Mutations in a Minibinder Against Indolepyruvate Oxidoreductase Subunit Beta

The target was indolepyruvate oxidoreductase subunit beta from Eubacteriales, possibly a single domain of it.

Target sequence: MSNTRSIAIVGVGGQGTVLTSDILIEGLVDLGFDVKKNEQHGLSQRGGSVNCMVKYGQAVYAPIIADGEADVVVAFEKIEALRWLKLLKAGGTLIVNDNEILPIPVKMGKASYPHDAIEQLQQTVEHVCPIRATELAQQLGTIRVASIILLGALVKKLGLEQYDWTALIRRKVPAKFLEANLKAYQVGLQSV

Starting binder sequence: MKIRKGDLKIAYLIKIGNTYYLFLSSDLGFLDPFEVVLKMLKKAIKPILEVESDDLEEALKKAREKLKPNTFILEISVSPEGYIQFPKLIKI

In silico complex, binder last:
Amino acid sequence: MSNTRSIAIVGVGGQGTVLTSDILIEGLVDLGFDVKKNEQHGLSQRGGSVNCMVKYGQAVYAPIIADGEADVVVAFEKIEALRWLKLLKAGGTLIVNDNEILPIPVKMGKASYPHDAIEQLQQTVEHVCPIRATELAQQLGTIRVASIILLGALVKKLGLEQYDWTALIRRKVPAKFLEANLKAYQVGLQSV
Amino acid sequence: MKIRKGDLKIAYLIKIGNTYYLFLSSDLGFLDPFEVVLKMLKKAIKPILEVESDDLEEALKKAREKLKPNTFILEISVSPEGYIQFPKLIKI
């Protein structure tokens, strides 16, 4: 009964955080868990920030993840990992996409980007899984599949890889990108 | 899940002009660190420490007096042009 797991999936708008959370939730429901979701969109200097909170277990009473409650934070961009680090519990796992989405002030030379963010996180957080998901996705033909690479890594860290996630992926992704997304899932499983 | 030593504790150290402002993340609810800067500029929240100094090390020494061990500082600054600089993580 009592093993509620809390997952925060965070990123910049358009990176597929919502798709990843929706697939995760559907699989968790199929597995027989009670699942609650909260979705937040914030403003930032580089477009909207997206935070998808997913809680699952035998009985889940509220969707909100308090500071220090998350078992896993999946960050689609390095600054978003720093922004939402407060959610991660001691001993929790941080999966972070090793990519940079530079905001306009940085591109103009008017602000700095923390290029060493993953190195700093590795010195601070017990379990950091950096994945070059955007680069790997490009090698598969489109950066659009980076979200499914990160899903695969998440599934592995949750110990849920025996469920048939590929069936959900077939239903949820556009047919023209199906093969790339199926490969992306496998790459994600193997990246952790 | 095994019992872990201490929760991850995060404080925000925000530099605006010649002053550092310290906040505990736990006191701020669901605000992210960029929203903290905006609310502070509007005087909607109060820091637990103000250090009138341009010297980061002086601010960190005073911050350590206020913070529990194993606290990590997320340092944020506002540029003269008004841009929020992206955060840097500091262990104390």
């Amino acid at each position: 009964m009592s093993n509620t797991r809390s997952i925060a999936i965070v990123g910049v708008g358009g990176q597929g955080t919502v798709l990843t959370s929706d697939i995760l939730i559907e699989g968790l429901v199929d597995l027989g868990f009670d699942v609650k979701k909260n979705e937040q969109h914030g403003l930032s200097q580089r477009g909207g920030s997206v935070n998808c909170m997913v809680k699952y277990g035998q009985a889940v009473y509220a969707p909100i993840i308090a500071d220090g409650e998350a078992d896993v934070v999946v960050a689609f961009e390095k600054i978003e990992a720093l922004r939402w680090l407060k959610l991660l519990k001691a001993g929790g796992t941080l999966i972070v996409n090793d990519n940079e989405i530079l905001p306009i002030p940085v591109k103009m030379g008017k602000a700095s980007y923390p290029h060493d963010a993953i190195e700093q996180l590795q010195q601070t957080v017990e379990h950091v899984c950096p994945i070059r998901a955007t680069e790997l996705a490009q090698q598969l033909g489109t950066i659009r599949v980076a979200s499914i690479i990160l899903l695969g890594a998440l599934v592995k860290k949750l110990g849920l890889e025996q469920y048939d996630w590929t069936a959900l992926i077939r239903r949820k992704v556009p047919a023209k990108f199906l093969e790339a997304n199926l490969k992306a899932y496998q790459v994600g499983l193997q990246s952790v | 899940m095994k019992i872990r030593k201490g929760d991850l504790k995060i404080a925000y150290l925000i530099k605006i002009g010649n002053t550092y402002y310290l906040f505990l993340s736990s006191d701020l609810g669901f605000l992210d660190p960029f929203e903290v800067v905006l609310k502070m500029l509007k005087k909607a929240i109060k820091p637990i420490l103000e250090v009138e100094s341009d010297d980061l090390e002086e601010a960190l020494k005073k911050a350590r007096e206020k913070l529990k061990p194993n606290t990590f500082i997320l340092e944020i600054s506002v540029s003269p042009e008004g841009y929020i600089q992206f955060p840097k993580l500091i262990k104390i």

Every structure and outcome described here was predicted by computation, and none was measured.

Trial 1. The p.Ile10Trp variant showed unchanged predicted binding compared with the starting design, which remained the reference, meaning the best design so far. In the binder's first strand, Ile10 lay against target Leu85 and Lys86, and the much larger tryptophan reached the same residues. Elsewhere, binder Leu8 lost touch with target Leu85, and binder Gly29 lost its backbone hydrogen bond to target Lys86. The site apparently had room for an aromatic ring, but size alone brought no benefit.

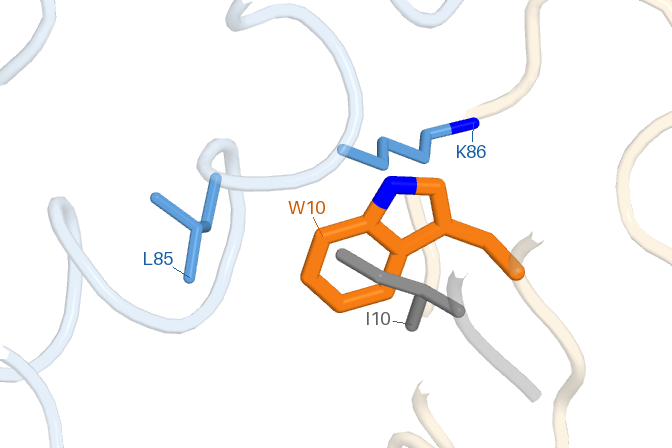
The p.Ile10Trp mutation beside target Leu85 and Lys86, with the old side chain in gray, the new one in orange and target residues in blue. The close-ups each come from a single predicted structure, whose polar contacts are dashed; the discussion ignores those that don't recur across predictions.

Trial 2. The p.Phe86Trp mutation likely made the binder neither tighter nor looser than the reference, and it was not kept. Phe86, in the binder's fifth strand, rested on a hydrophobic patch formed by target Ile79, Pro103, Val106 and Pro114. Tryptophan retained Ile79 and Pro114 but gave up the others, while binder Pro33 parted from target Arg83. One large aromatic side chain seemed to serve about as well as another on this nonpolar surface.

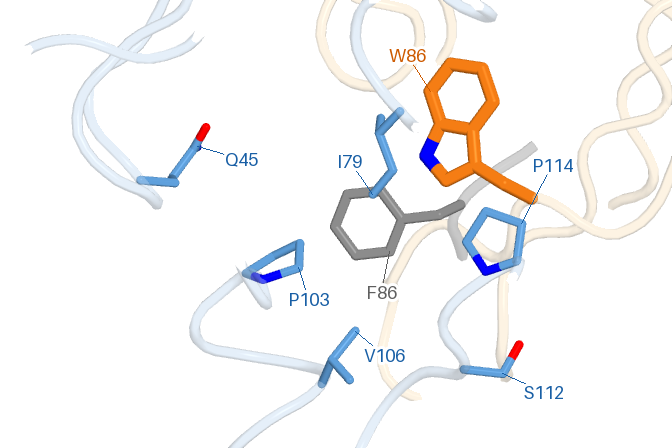
The p.Phe86Trp mutation with target Ile79, Pro103, Val106 and Pro114.

Trial 3. Together, p.Ile10Phe and p.Leu38Glu were expected to improve binding, and the double variant became the reference. Phe10 kept the contacts with target Leu85 and Lys86. In the binder's first helix, Leu38 had had no consistent partner, whereas Glu38 just reached target Gln45, whose amide is a suitable neighbor for a carboxylate. The binder also shifted on the target, bringing its Phe30 against target Trp84 and its Phe34 against target Pro103 and Pro105. In exchange, binder Leu8 left target Leu85, Phe30 left target Ile64, and binder Leu31 lost a backbone hydrogen bond to target Lys86. The new seating of the aromatic rings may have accounted for the gain, but neither mutation could be credited separately.

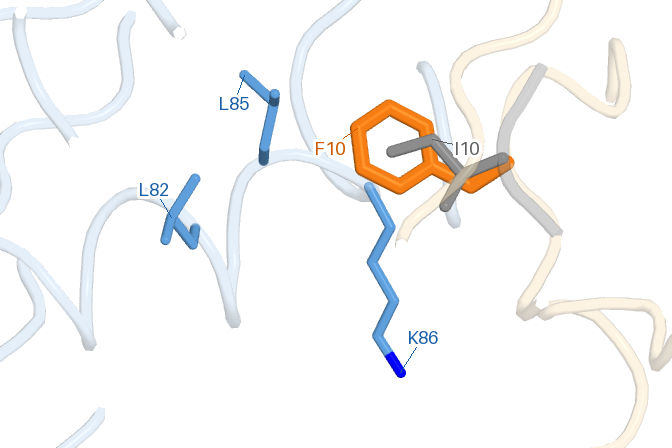
The p.Ile10Phe mutation with target Leu82, Leu85 and Lys86.

Trial 4. The p.Ile84Pro variant showed reduced predicted binding and was discarded. Ile84, in the binder's fifth strand, had formed backbone-to-backbone hydrogen bonds with target Lys110 and Ser112 while leaning on target Ala111. Proline made neither bond and only grazed Ala111. Binder Tyr83 also lost target Gly109, and binder Pro87 lost its backbone hydrogen bond to target Gln120. Proline has no amide hydrogen to donate and restricts the backbone, so it probably disrupted the pairing of this strand with the target loop. A salt bridge from binder Asp32 to target Arg83 and a hydrogen bond from binder Gln85 to the backbone of target Ser112 appeared, but did not compensate.

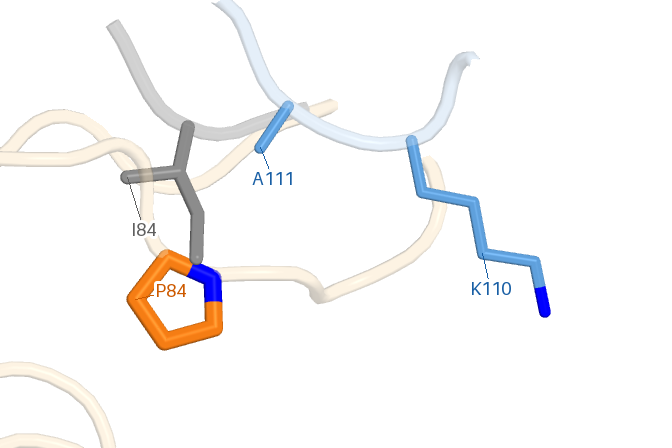
The p.Ile84Pro mutation with target Lys110 and Ala111.

Trial 5. The p.Tyr83Val mutation likely left the binder about as tight as the reference, which stayed in place. In the same strand, Tyr83 spread across the target loop from Gly109 to Ser112 and hydrogen-bonded to the Ser112 backbone. Valine touched only target Ala111. That so much contact could be removed at no evident cost suggested that this side chain contributed little, perhaps because the neighboring backbone bonds already held the strand.

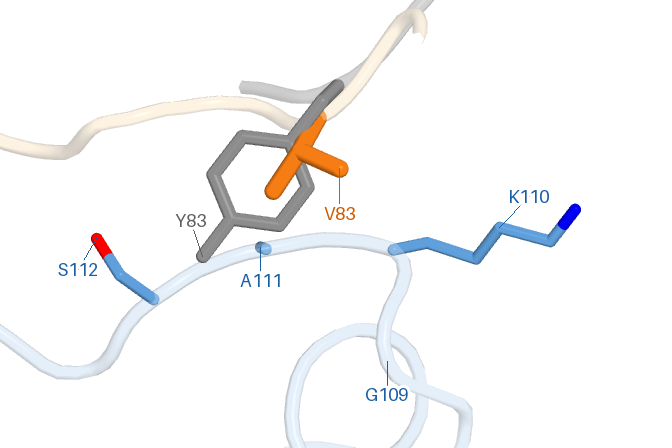
The p.Tyr83Val mutation with target Gly109, Lys110, Ala111 and Ser112.

Trial 6. The p.Gly82Thr mutation was expected to weaken binding greatly and was rejected. Gly82, also in the binder's fifth strand, had only brushed target Lys110, yet with threonine there the binder could not be placed reliably on the target. The slight original contact did not explain so large an effect. Glycine fits tight spaces and adopts backbone angles that a beta-branched residue resists, and either property might have been needed.

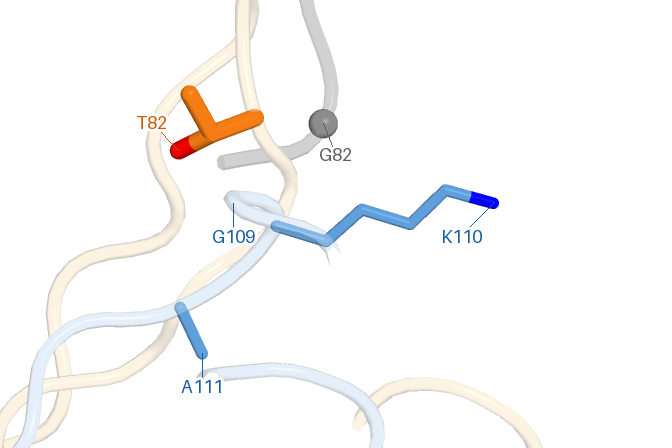
The p.Gly82Thr variant laid onto the earlier design's pose, with target Gly109, Lys110 and Ala111.

Trial 7. The variant carrying p.Phe34Ser and p.Phe86Val showed sharply reduced predicted binding and was dropped. In the reference, Phe34 of the binder's first helix covered target Gln45, Pro103, Pro105 and Ala111. Binder Phe86 lay on target Ile79 and Pro114, with its backbone hydrogen-bonded to target Ser112. The variant yielded no trustworthy model of the complex. Replacing both rings with small side chains probably left a largely hydrophobic region uncovered, although the share due to each mutation was unknown.

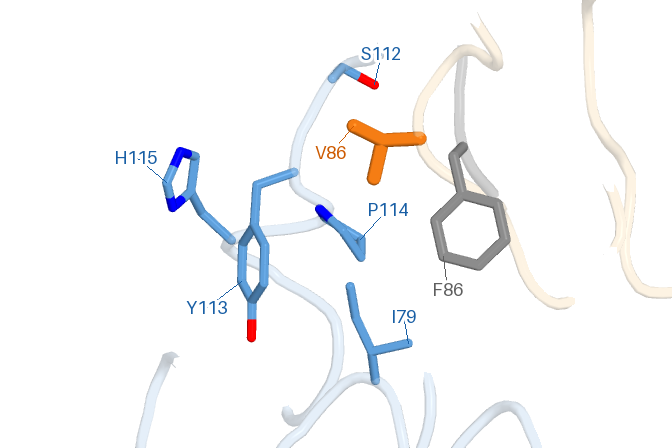
The p.Phe86Val mutation, with the variant laid onto the earlier design's pose, near target Ile79, Ser112 and Pro114.

Trial 8. Combining p.Arg4Lys with p.Phe86Asp likely made the binder looser, so the reference was retained. Arg4, in a binder loop, had marginal contact with target Gly68, and lysine had no lasting contact. Asp86 preserved the backbone hydrogen bond to target Ser112 but no longer met target Ile79 or Pro114, and binder Leu89 came away from target Gln120. A short, charged side chain is a poor match for a nonpolar patch, which made aspartate the more plausible cause, though this trial did not separate the two.

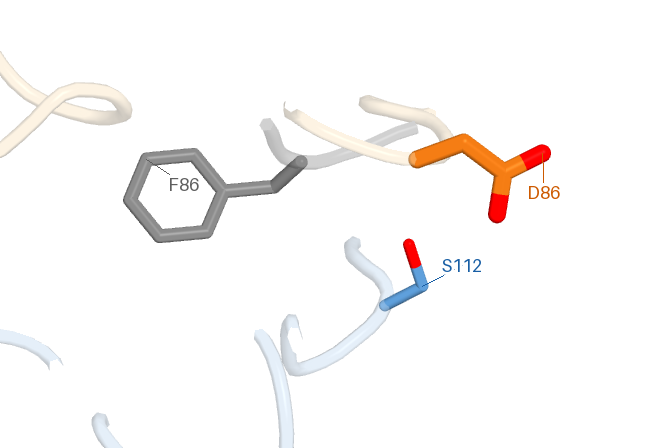
The p.Phe86Asp mutation near target Ser112, with the old binder laid onto the new pose.

Trial 9. The pair p.Ala63Val and p.Phe72Pro was expected to weaken binding and was not carried forward. Position 63, in the binder's second helix, had no regular contact with the target before or after. In the fourth strand, Phe72 had touched target Thr124 and Val125, and proline kept only Thr124. The binder moved, so that its Gln85 gained target Ala111 and its Phe86 gained target Pro103 and Val106. Meanwhile, binder Phe34 lost target Pro103, binder Tyr83 lost target Gly109, and binder Ile84 lost its backbone bond to target Lys110. Proline may have distorted the sheet, but an effect of Val63 on the fold could not be excluded.

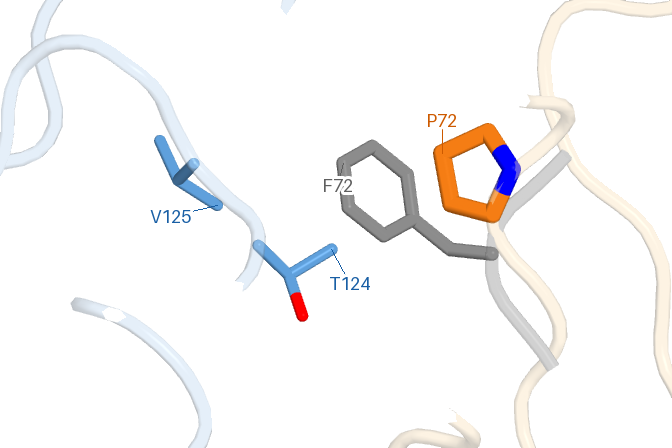
The p.Phe72Pro mutation with target Thr124 and Val125.

Trial 10. The p.Pro87Met variant showed greatly improved predicted binding and became the reference. Pro87, in the binder's fifth strand, had contacted target Leu82 and Pro114 and made a backbone hydrogen bond to target Gln120. Methionine kept Pro114 and the hydrogen bond, but not Leu82. Its surroundings rearranged: binder Phe34 gained target Ile79, the backbone bond to target Ser112 passed from binder Phe86 to Gln85, and Phe86 left target Ile79 and Pro114. These contacts did not readily explain the size of the gain. Exchanging proline for a flexible hydrophobic residue may have let the strand settle into a better shape.

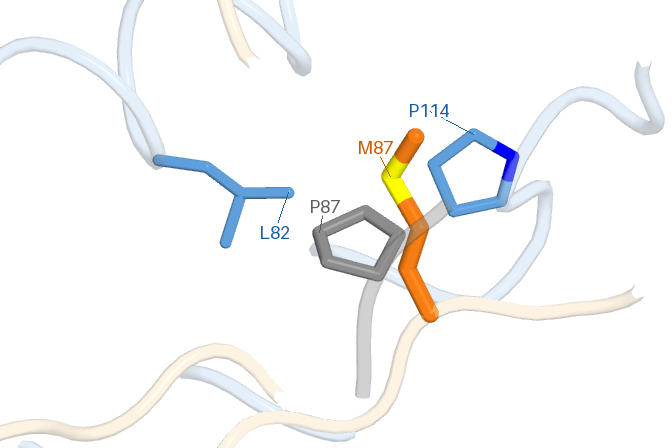
The p.Pro87Met mutation with target Leu82 and Pro114.

Trial 11. The p.Phe72Ile mutation likely made the binder tighter, and this variant took over as the reference. Phe72 had by then been in contact with target Leu85, Thr124 and Val125, and isoleucine kept Leu85 and Thr124. Binder Ser25 gained target Lys86, binder Asp32 gained target Ile79, and binder Glu35 formed a salt bridge with target Arg83, while binder Leu89 withdrew from target Leu85 and Thr124. Isoleucine is compact and favors strands, so it may have allowed a closer fit while supporting the sheet. Proline had also given up Val125, which suggested that this loss was not what had hurt in trial 9.

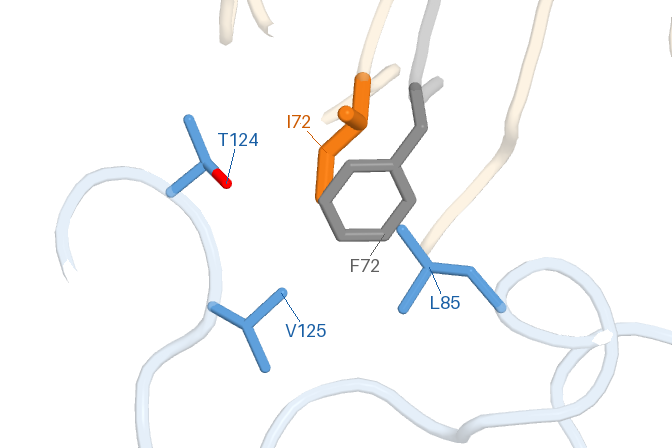
The p.Phe72Ile mutation with target Leu85, Thr124 and Val125.

Trial 12. The p.Phe30Val mutation was expected to leave binding as it was, and it was not adopted. Phe30, in a binder loop, touched target Gln40 and Trp84 and made a backbone hydrogen bond to target Arg83. Valine lost only Gln40. Binder Asp32 also came close to target Glu80, a potentially repulsive pairing that carried no evident net penalty. A small hydrophobic side chain beside Trp84 appeared sufficient.

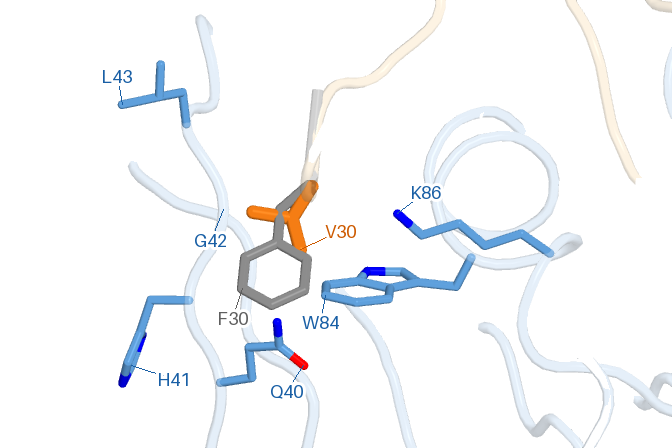
The p.Phe30Val mutation with target Gln40, Trp84 and neighboring residues.

Trial 13. The p.Met87Pro variant showed reduced predicted binding, so methionine stayed. Restoring proline preserved the backbone hydrogen bond to target Gln120 but removed the contact with target Pro114. Binder Phe86 returned to target Ile79 and Pro114, while more distant contacts disappeared: binder Leu8 with target Leu88, binder Ser25 with target Lys86, and binder Phe30 with target Gln40. This reversal agreed with trial 10 and suggested that position 87 influenced how the whole binder sat.

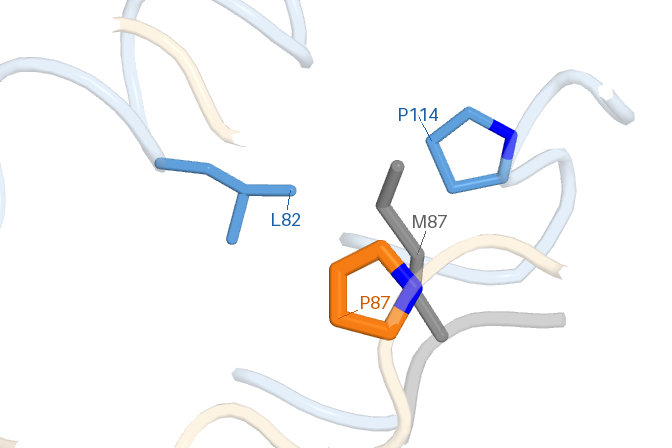
The p.Met87Pro mutation with target Leu82 and Pro114.

Trial 14. Together, p.Phe30Val and p.Gln85Leu likely made the binder neither tighter nor looser, and the reference stood. Val30 again kept target Trp84 and the backbone bond to target Arg83 while losing target Gln40. In the binder's fifth strand, Gln85 had only skimmed target Ser112, whereas Leu85 hydrogen-bonded to it through the backbone. Binder Tyr83 lost target Gly109. Since p.Phe30Val alone had been neutral, the side chain at binder position 85 seemed to matter little.

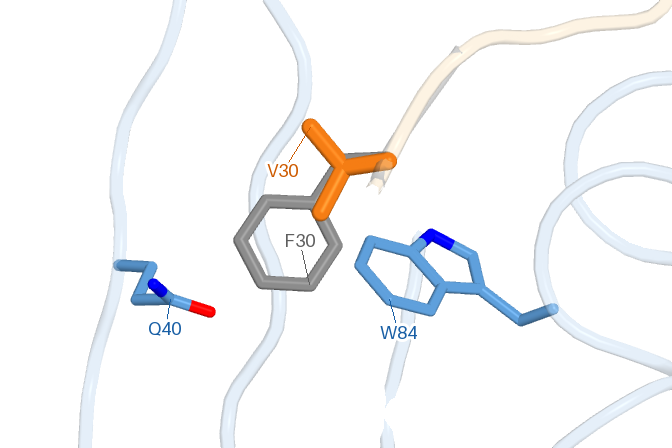
The p.Phe30Val mutation with target Gln40 and Trp84.

Trial 15. The p.Arg4Lys mutation was not expected to alter binding, and it was not retained. Neither arginine nor lysine in this binder loop made persistent contact with the target, and the positive charge was conserved. Although obtained on a later reference, this result supported the inference that p.Phe86Asp had caused the decline in trial 8.

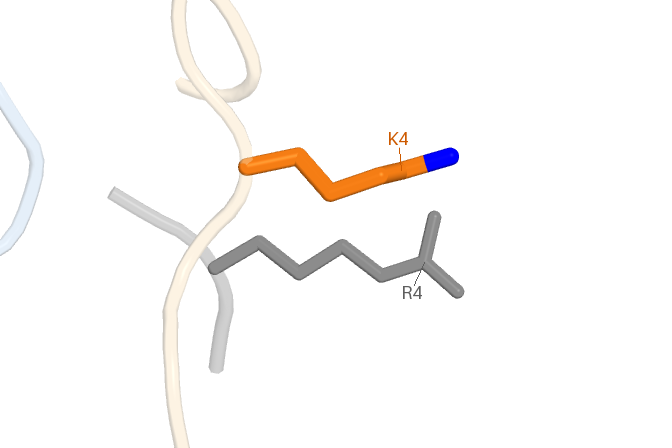
The p.Arg4Lys mutation, with the old binder laid onto the new pose and no target residue close enough to be drawn.

Trial 16. The variant combining p.Arg4Lys and p.Phe30Val showed unchanged predicted binding and did not replace the reference. Binder Lys4 stayed clear of the target. Val30 held target Trp84 and the backbone bond to target Arg83 but not target Gln40, and binder Asp32 again approached target Glu80. Mutations that had been neutral separately were also neutral together.

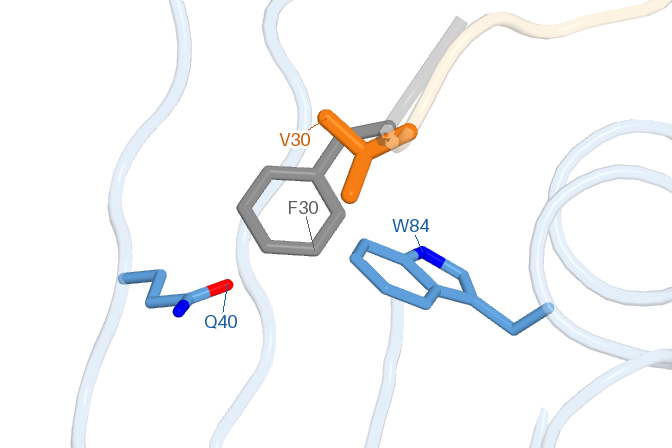
The p.Phe30Val mutation beside target Gln40 and Trp84.

The best design overall was that of trial 11, carrying p.Ile10Phe, p.Leu38Glu, p.Phe72Ile and p.Pro87Met. It was predicted to bind far better than the starting design, and its interface was modelled with confidence.

Final binder sequence: MKIRKGDLKFAYLIKIGNTYYLFLSSDLGFLDPFEVVEKMLKKAIKPILEVESDDLEEALKKAREKLKPNTIILEISVSPEGYIQFMKLIKI

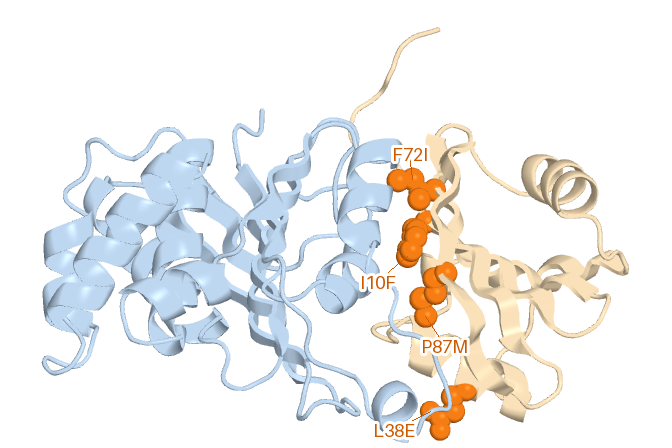
The final complex, with the target in pale blue, the binder in pale orange and side chains that differ from the start as orange spheres.

The predictions favored a binder whose fifth strand paired with the target loop through backbone bonds from binder Ile84 to target Lys110 and Ser112, with further backbone bonds from binder Met87 and Leu89 to target Gln120. They preferred glycine at binder position 82 and methionine at 87, beside target Pro114. Hydrophobic side chains carried much of the remaining interface: binder Phe34 over target Ile79, Pro103, Pro105, Val106 and Ala111, Ile72 against target Leu85 and Thr124, Phe10 against target Leu85 and Lys86, and Leu89 against target Leu82 and Leu121. In the final model, binder Asp32 and Glu35 formed salt bridges with target Arg83, and binder Glu38 hydrogen-bonded to target Gln45, although none of these was tested alone.

Binder positions 4, 30, 83 and 85 tolerated the substitutions tried, and tryptophan offered no advantage at 10 or 86. The predictions disfavored proline at 84 and 87, threonine at 82, and shrinking both Phe34 and Phe86 at once. They probably also disfavored proline at 72 and aspartate at 86, each seen only alongside another mutation.